# Designing a minibinder for a Sulfobacillus BadM/Rrf2 regulator

Our target is a BadM/Rrf2 family transcriptional regulator from Sulfobacillus, or possibly one domain of it.

Target sequence: MNGLKTSLKVGLQILKQLALADGEPVTVRFLAETLQQSDKYLEQLLLPLRRARIVRSIRGAHGGYALARPAKQIRLHEIVAVLQGAFVFCDCGNQKCHECVNPEFWQELETCIDEALASVTLADVIHPTVKPRRLAPTVVEGPWVQGGLGI

Starting binder: DDDEDAIEAVLKLLEIFKAAANSDHGMSLRQALRILKDFAEETDNSIVKKLVKSFRDSLKSLLSRYSSS

This is the structural model for those sequences.
């Protein structure tokens, strides 16, 4: 299992749960149970998301985590950058990548990818736009919206 | 779960983007765009189609800017 795919997948699942809670705090315990992940692993993903102001922590007896901004204002490129590091084509990750014949081309290509990722928001990912009527909505109703809202 | 399908589609698309960026064995940008186009046509996921369209639009803009300077 690629660490890249797993951390981004779980990170997006966390953000989906926070978005469904619509600003109500979600505990790490609830996320761990819902996503079938350890509390420790989730905390490791939540830390960089908090540092990047994608999520915020809420203290107190009713504390937890919530989105720091509306889902429609959180762009996919922010999430990818936080959870994967910069989307860098020099994935061999060493200084020798600058031995490439045309580093400017690769930088411009990175920009194209960033622009494409910036065109999609978290809201787009968690609410796919093309759905047949009467299929998906009834399945999504569940306990993770126990913040008082039915969806 | 349609949300899980959307997440998996985003992950797959990012893998294709990464492969296009890492042309260690000579994959051309043209080949990567063809792979992306084929993937977008084969999927029903609107997020994948949107991402591929946005990437292709940005790349066309880049190539136009590069050749028109």
């Amino acid at each position: 299992m690629n660490g890249l795919k797993t951390s981004l997948k779980v990170g997006l699942q966390i953000l989906k749960q926070l978005a469904l809670a619509d600003g109500e705090p979600v505990t790490v315990r609830f996320l761990a149970e819902t996503l079938q992940q350890s509390d420790k692993y989730l905390e490791q993903l939540l830390l960089p998301l908090r540092r990047a102001r994608i999520v915020r922590s809420i203290r107190g007896a009713h504390g937890g985590y919530a989105l720091a901004r509306p889902a429609k204002q959180i762009r996919l490129h922010e999430i990818v950058a936080v959870l994967q590091g910069a989307f860098v084509f020099c994935d061999c990750g060493n200084q020798k990548c600058h031995e490439c014949v045309n580093p400017e081309f690769w930088q411009e290509l990175e920009t194209c990818i960033d622009e494409a990722l910036a065109s999609v928001t978290l809201a787009d990912v968690i609410h796919p736009t093309v759905k047949p009527r009467r299929l998906a909505p009834t399945v999504v109703e569940g306990p993770w919206v126990q913040g008082g809202l039915g969806i | 779960d349609d949300d899980e399908d959307a997440i998996e589609a985003v992950l797959k698309l990012l893998e294709i983007f990464k492969a296009a960026a890492n042309s260690d064995h000579g994959m051309s940008l043209r080949q990567a765009l063809r792979i992306l186009k084929d993937f977008a046509e084969e999927t029903d996921n609107s997020i994948v189609k949107k991402l591929v369209k946005s990437f292709r639009d940005s790349l066309k803009s880049l190539l136009s800017r590069y050749s028109s300077s």

Every structure and binding outcome here is a computer prediction rather than a measurement.

## K to L at position 18, L to V at position 59

Let's begin with two swaps. The binder's K18, in helix 1, rests against target F87, while L59, in helix 3, just grazes target L109 and C112.

The variant is predicted to bind more tightly, and we keep both swaps. L18 reaches target G3 and L4 as well as F87, neighboring binder residues also meet L4, and V59 settles against C112. Extra hydrophobic contact plausibly outweighs the salt bridges lost to target K5 and K16, though we can't credit either swap alone.

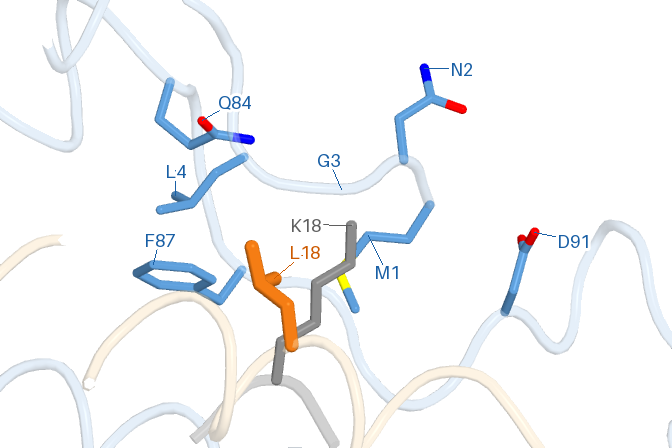
K to L at position 18 near target G3, L4 and F87, with the old side chain gray, the new one orange and target residues blue. In every panel, a dashed line is a polar contact in that particular model; only those that persist from model to model count as bonds in the text.

## V to F at position 10, Y to Q at position 66

The binder's V10 only brushes target L76 and V125. Its Y66 lies against target F105 and E108, hydrogen bonding to the latter.

Together these swaps are predicted to be harmful, so we drop them. F10 reaches target L12, L76 and L117, but Q66 retains only F105, and binder E8 loses its salt bridge to target K9. Those losses may cost more than the new ring earns.

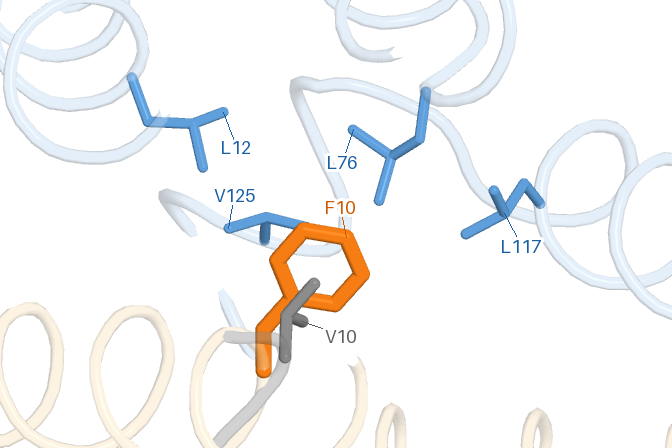
V to F at position 10, with target L12, L76, L117 and V125.

## L to K at position 11

Now look at binder L11, nestled among target L4, L8, K9 and L12.

We expect a weaker binder, and leucine stays. K11 loses L8 and L12, and probably suffers from bringing a positive charge to a greasy patch beside the target's own K9.

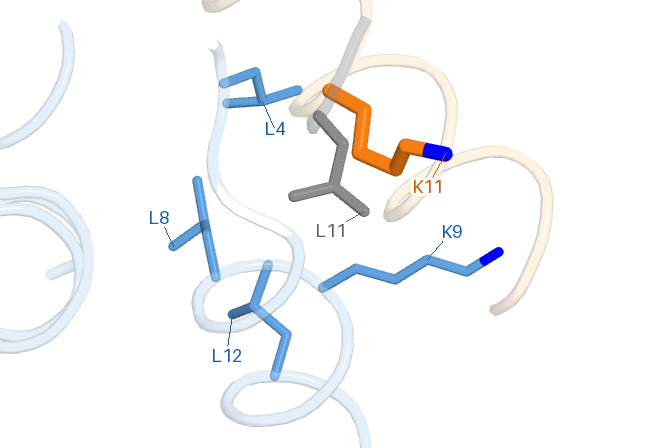
L to K at position 11, among target L4, L8, K9 and L12.

## D to N at position 1, E to D at position 4

At the binder's tip, D1 has no lasting contact, while E4 hydrogen bonds to target Q13.

The pair is predicted to be harmless, but with no gain we leave it behind. N1 stays free, and D4 forms a salt bridge with target K16, apparently an even trade.

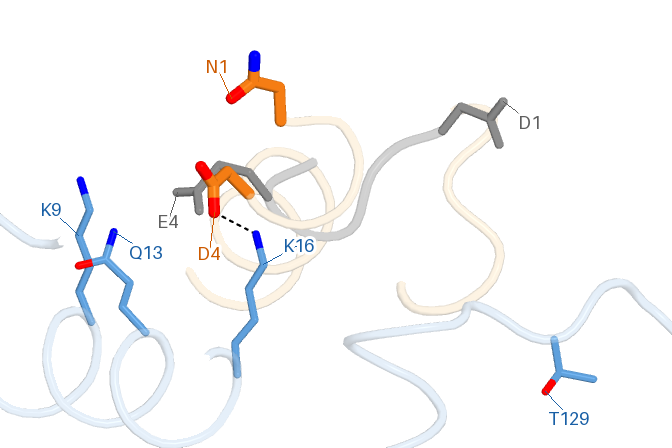
E to D at position 4 and D to N at position 1, with target K9, Q13, K16 and T129.

## A to F at position 21

The binder's small A21, in helix 1, touches target F89.

Predicted binding is about the same, so we keep alanine. The ring adds target L109 and I113, and the contacts don't explain why that brings no benefit.

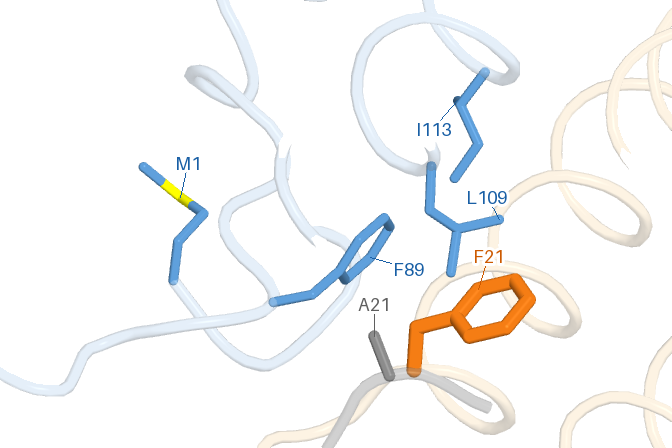
A to F at position 21, beside target F89, L109 and I113.

## N to G at position 22, F to L at position 55

Here binder N22 touches target M1, and F55, in helix 3, sits against target L109, C112 and I113.

The variant is expected to bind about as well as the best design so far, and isn't adopted. G22 lets go of the target, while L55 keeps I113 and picks up A116. Gains and losses may cancel.

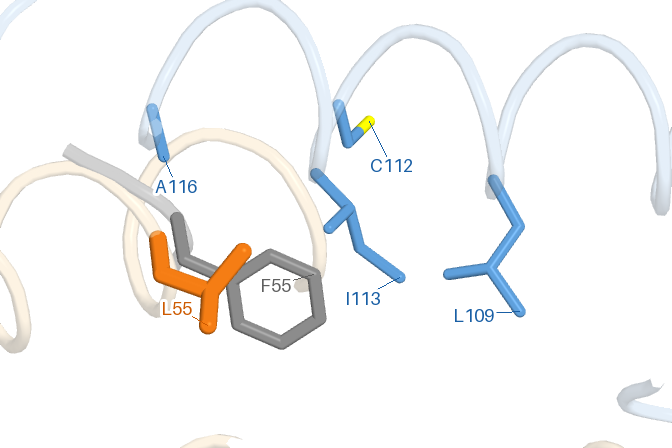
F to L at position 55, with target L109, C112, I113 and A116.

## I to N at position 7, L to F at position 62

The binder's I7 leans on target L12 and K16. Over in helix 3, its L62 meets target F105, E108 and L109.

This is a far poorer predicted binder, and we discard it. The complex is too uncertain to read contacts from, so we can't say whether the polar N7, the bulky F62 or both are responsible.

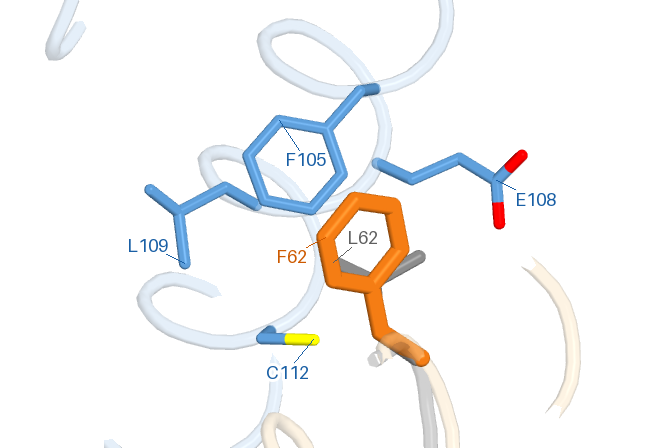
L to F at position 62, with the variant laid onto the earlier design's pose beside target F105, E108, L109 and C112.

## L to N at position 29, L to M at position 62

Binder L29, in helix 2, touches target L109, and L62 again starts against target F105, E108 and L109.

Binding is predicted to be weaker, so neither swap stays. M62 keeps leucine's partners and adds C112, while N29 shifts to F105. A polar amide may suit that hydrophobic surface poorly, but we haven't separated the swaps.

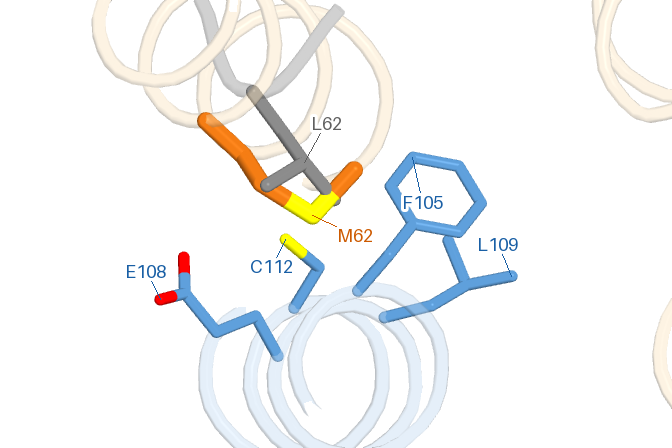
L to M at position 62, with target F105, E108, L109 and C112.

## I to Y at position 47, L to I at position 62

In binder helix 3, I47 lies against target V120 and D124, and L62 has its same partners.

The result is a poorer predicted binder, which we set aside. Y47 adds a hydrogen bond to target D124, and I62 adds C112. But binder L18, L51 and F55 lose target G3, L117 and L109 respectively, so the local gains may come at the expense of the wider fit.

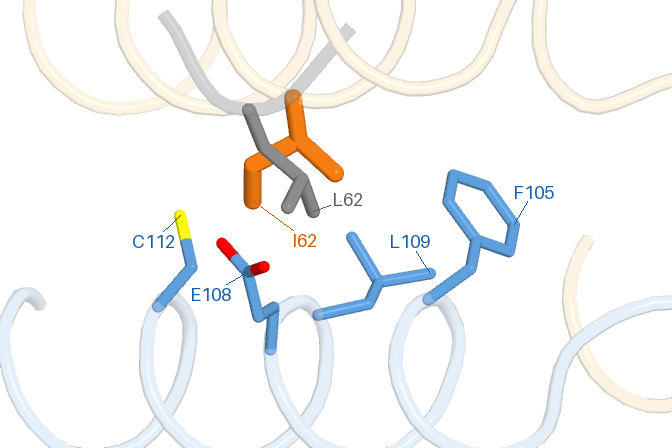
L to I at position 62, with target F105, E108, L109 and C112.

## L to D at position 62

What about changing only binder L62, with its contacts to target F105, E108 and L109?

The swap is predicted to be harmful, and we don't take it. D62 trades those partners for C112 and lands near the target's negatively charged E115, while binder Y66 loses its hydrogen bond to E108. Charge repulsion and lost packing are the likely costs.

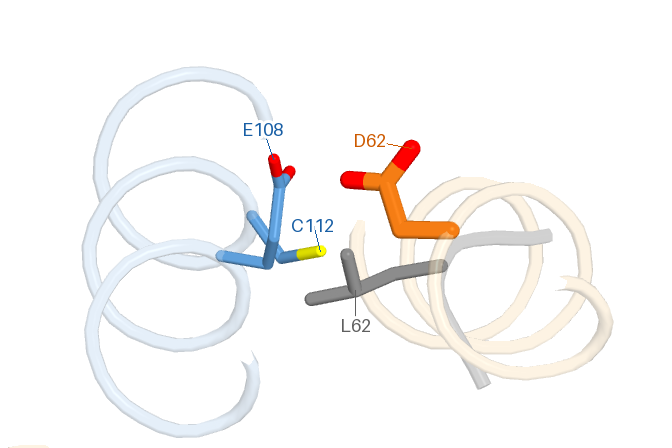
L to D at position 62, with the old binder laid onto the new pose near target E108 and C112.

## L to I at position 51, L to R at position 62

Binder L51 covers target A116, L117 and V120, and L62 still faces target F105, E108 and L109.

This variant is expected to be a stronger binder, and it becomes the best design so far. I51 gives up L117. R62 forms salt bridges with target E108 and E115 and lies along T111 and C112. Remembering the aspartate, we can suspect that matching this acidic patch helps, although I51 may contribute.

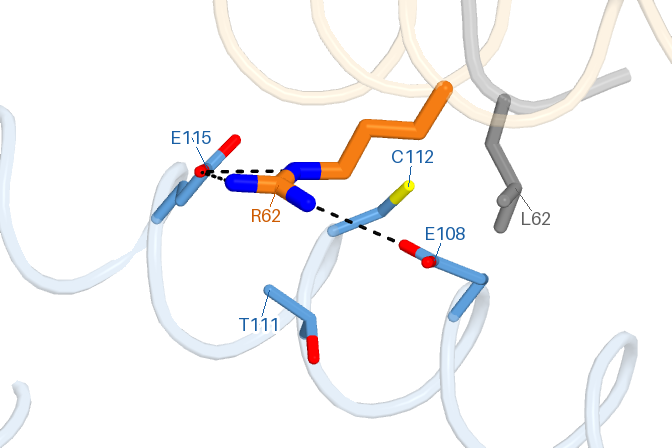
L to R at position 62, with the old binder laid onto the new pose beside target E108, T111, C112 and E115.

## L to K at position 63

Next door, binder L63 fits among target F105, E108, L109 and C112.

With lysine, the design is predicted to bind more weakly, so L63 remains. K63 holds only F105 and makes no salt bridge to E108. This position seems to need leucine's compact hydrophobic shape.

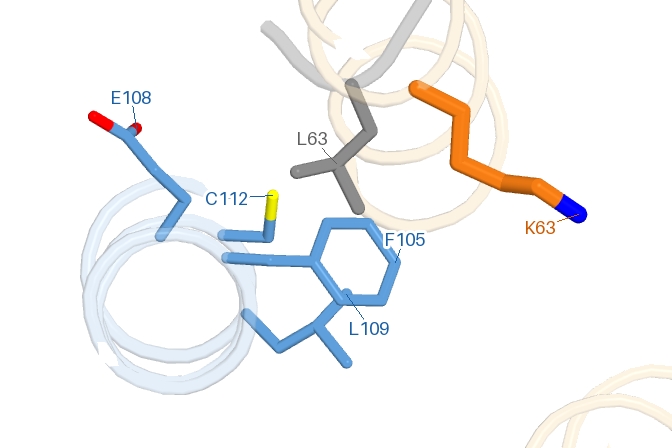
L to K at position 63, with target F105, E108, L109 and C112.

## A to T at position 6

Back in helix 1, binder A6 hardly reaches target V125.

The swap is predicted to be helpful, and we carry it forward. T6 makes firm contact with V125, taking over from binder V10. Its branched side chain probably fills a gap that alanine leaves.

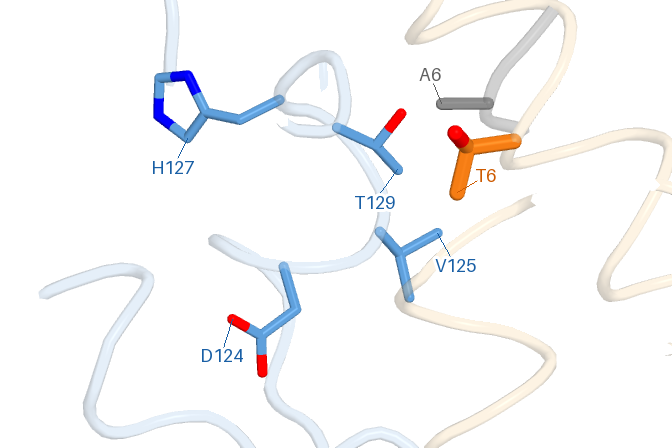
A to T at position 6, near target D124, V125, H127 and T129.

## D to L at position 3, L to Y at position 63

Binder D3 touches target I126, and L63 occupies its place among target F105, E108, L109 and C112.

We expect a much weaker binder, and reject both swaps. L3 adds target K16 and H127, but Y63 keeps only F105, which binder Y66 now loses. The echo of the lysine variant points toward position 63, without clearing L3.

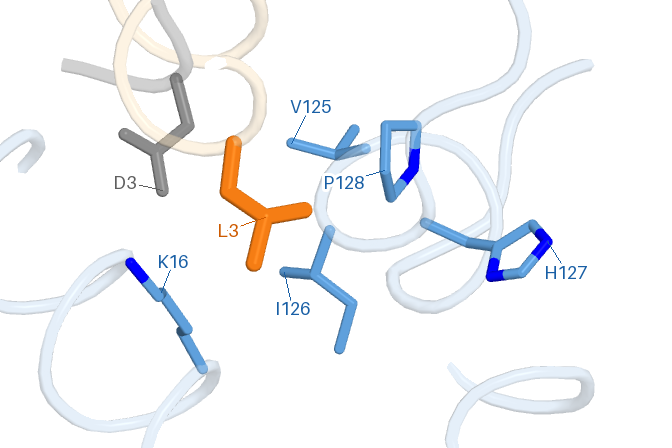
D to L at position 3, with target K16, I126 and H127.

## A to V at position 32

The binder's A32, in helix 2, makes no steady contact with the target.

Valine gives a better predicted binder, so it stays. V32 doesn't engage the target either. However, binder A20 gains target F89, A21 gains F87, and H25 hydrogen bonds to the backbone of F89. Perhaps valine adjusts the binder's own packing and presents these residues better.

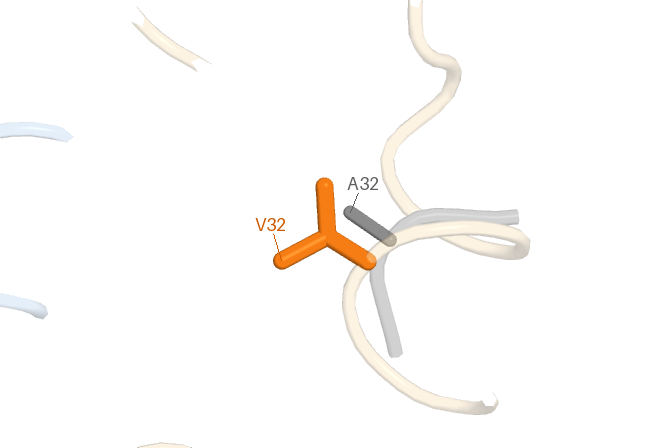
A to V at position 32, with no target residue close enough to be drawn.

## L to F at position 11, R to Y at position 62

Binder L11 touches target L4, L8 and K9, while R62 bridges target E108 and E115.

The combination is predicted to be very harmful, and we drop it. The binder shifts on the target, F11 loses L8, and Y62 meets F105 and E108 without arginine's salt bridges. Binder H25 also loses its hydrogen bond. Either ring could be disturbing the fit.

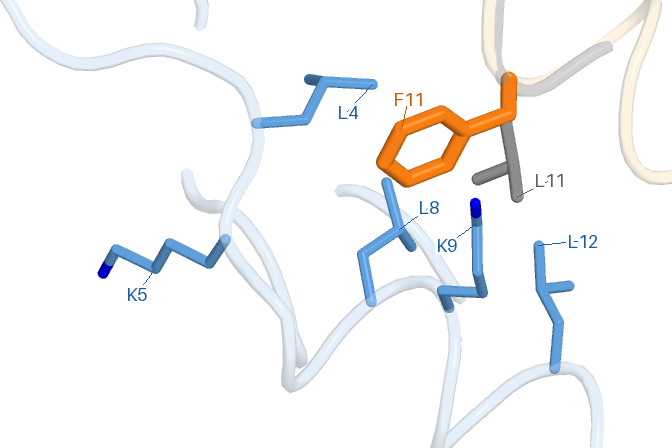
L to F at position 11, among target L4, L8, K9 and L12.

## F to L at position 55

Binder F55 now spans target L109, C112, I113 and A116.

This variant is predicted to bind more weakly, so phenylalanine stays. L55 misses L109, and binder D3 loses its salt bridge to target K16. The ring's reach may matter here, but this swap was tolerated earlier alongside G22, so its cost seems to depend on context.

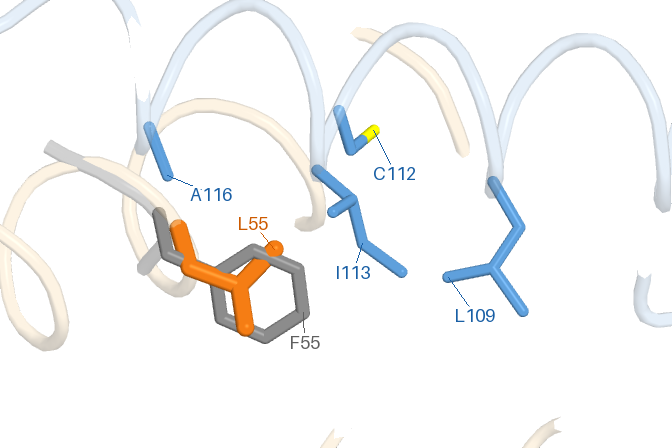
F to L at position 55, beside target L109, C112, I113 and A116.

## D to Q at position 1, I to Q at position 7

Binder D1 has no regular partner, and I7 rests on target L12.

These swaps are predicted to be harmless, without earning a place. Q1 stays free, and Q7 moves to target V125. Evidently position 7 can accept a polar residue, so polarity alone is unlikely to explain the earlier N7 variant.

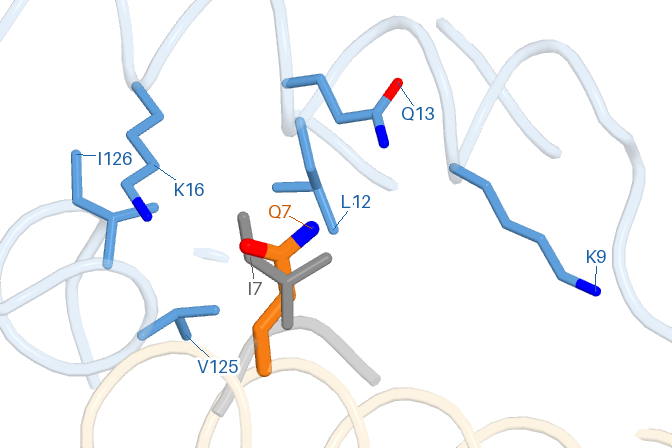
I to Q at position 7, with target L12, K16 and V125.

## The best design and what the target favors

Our best design carries T6, L18, V32, I51, V59 and R62. It is predicted to bind far more tightly than the starting design, with a confidently modelled interface.

Final binder: DDDEDTIEAVLKLLEIFLAAANSDHGMSLRQVLRILKDFAEETDNSIVKKIVKSFRDSVKSRLSRYSSS

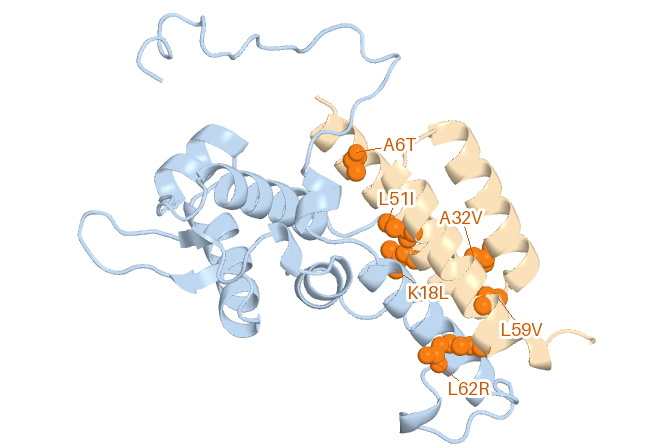
The whole final complex, with the target pale blue, the binder pale orange and side chains that differ from the start as orange spheres.

So what do the predictions favor? Binder helices 1 and 3 carry most of the interface. In helix 1, they favor hydrophobic L11, L14, F17 and L18 over the target surface around L4, L8 and F87, with threonine at position 6 reaching V125. Valine at position 32 seems to support the contacts around target F89 indirectly.

In helix 3, they favor hydrophobic I47, I51, F55, V59 and L63 along the target stretch from F105 to V120, with a positive side chain at position 62 facing E108 and E115. Remember that L18 and V59 arrived together, as did I51 and R62.

They disfavor lysine at binder positions 11 and 63 and aspartate at 62. Aromatic rings at those three positions also warrant caution, though we see them only in paired swaps. And since extra contacts alone often bring no predicted gain, this target seems to reward side chains that match the local shape and charge while preserving the rest of the fit.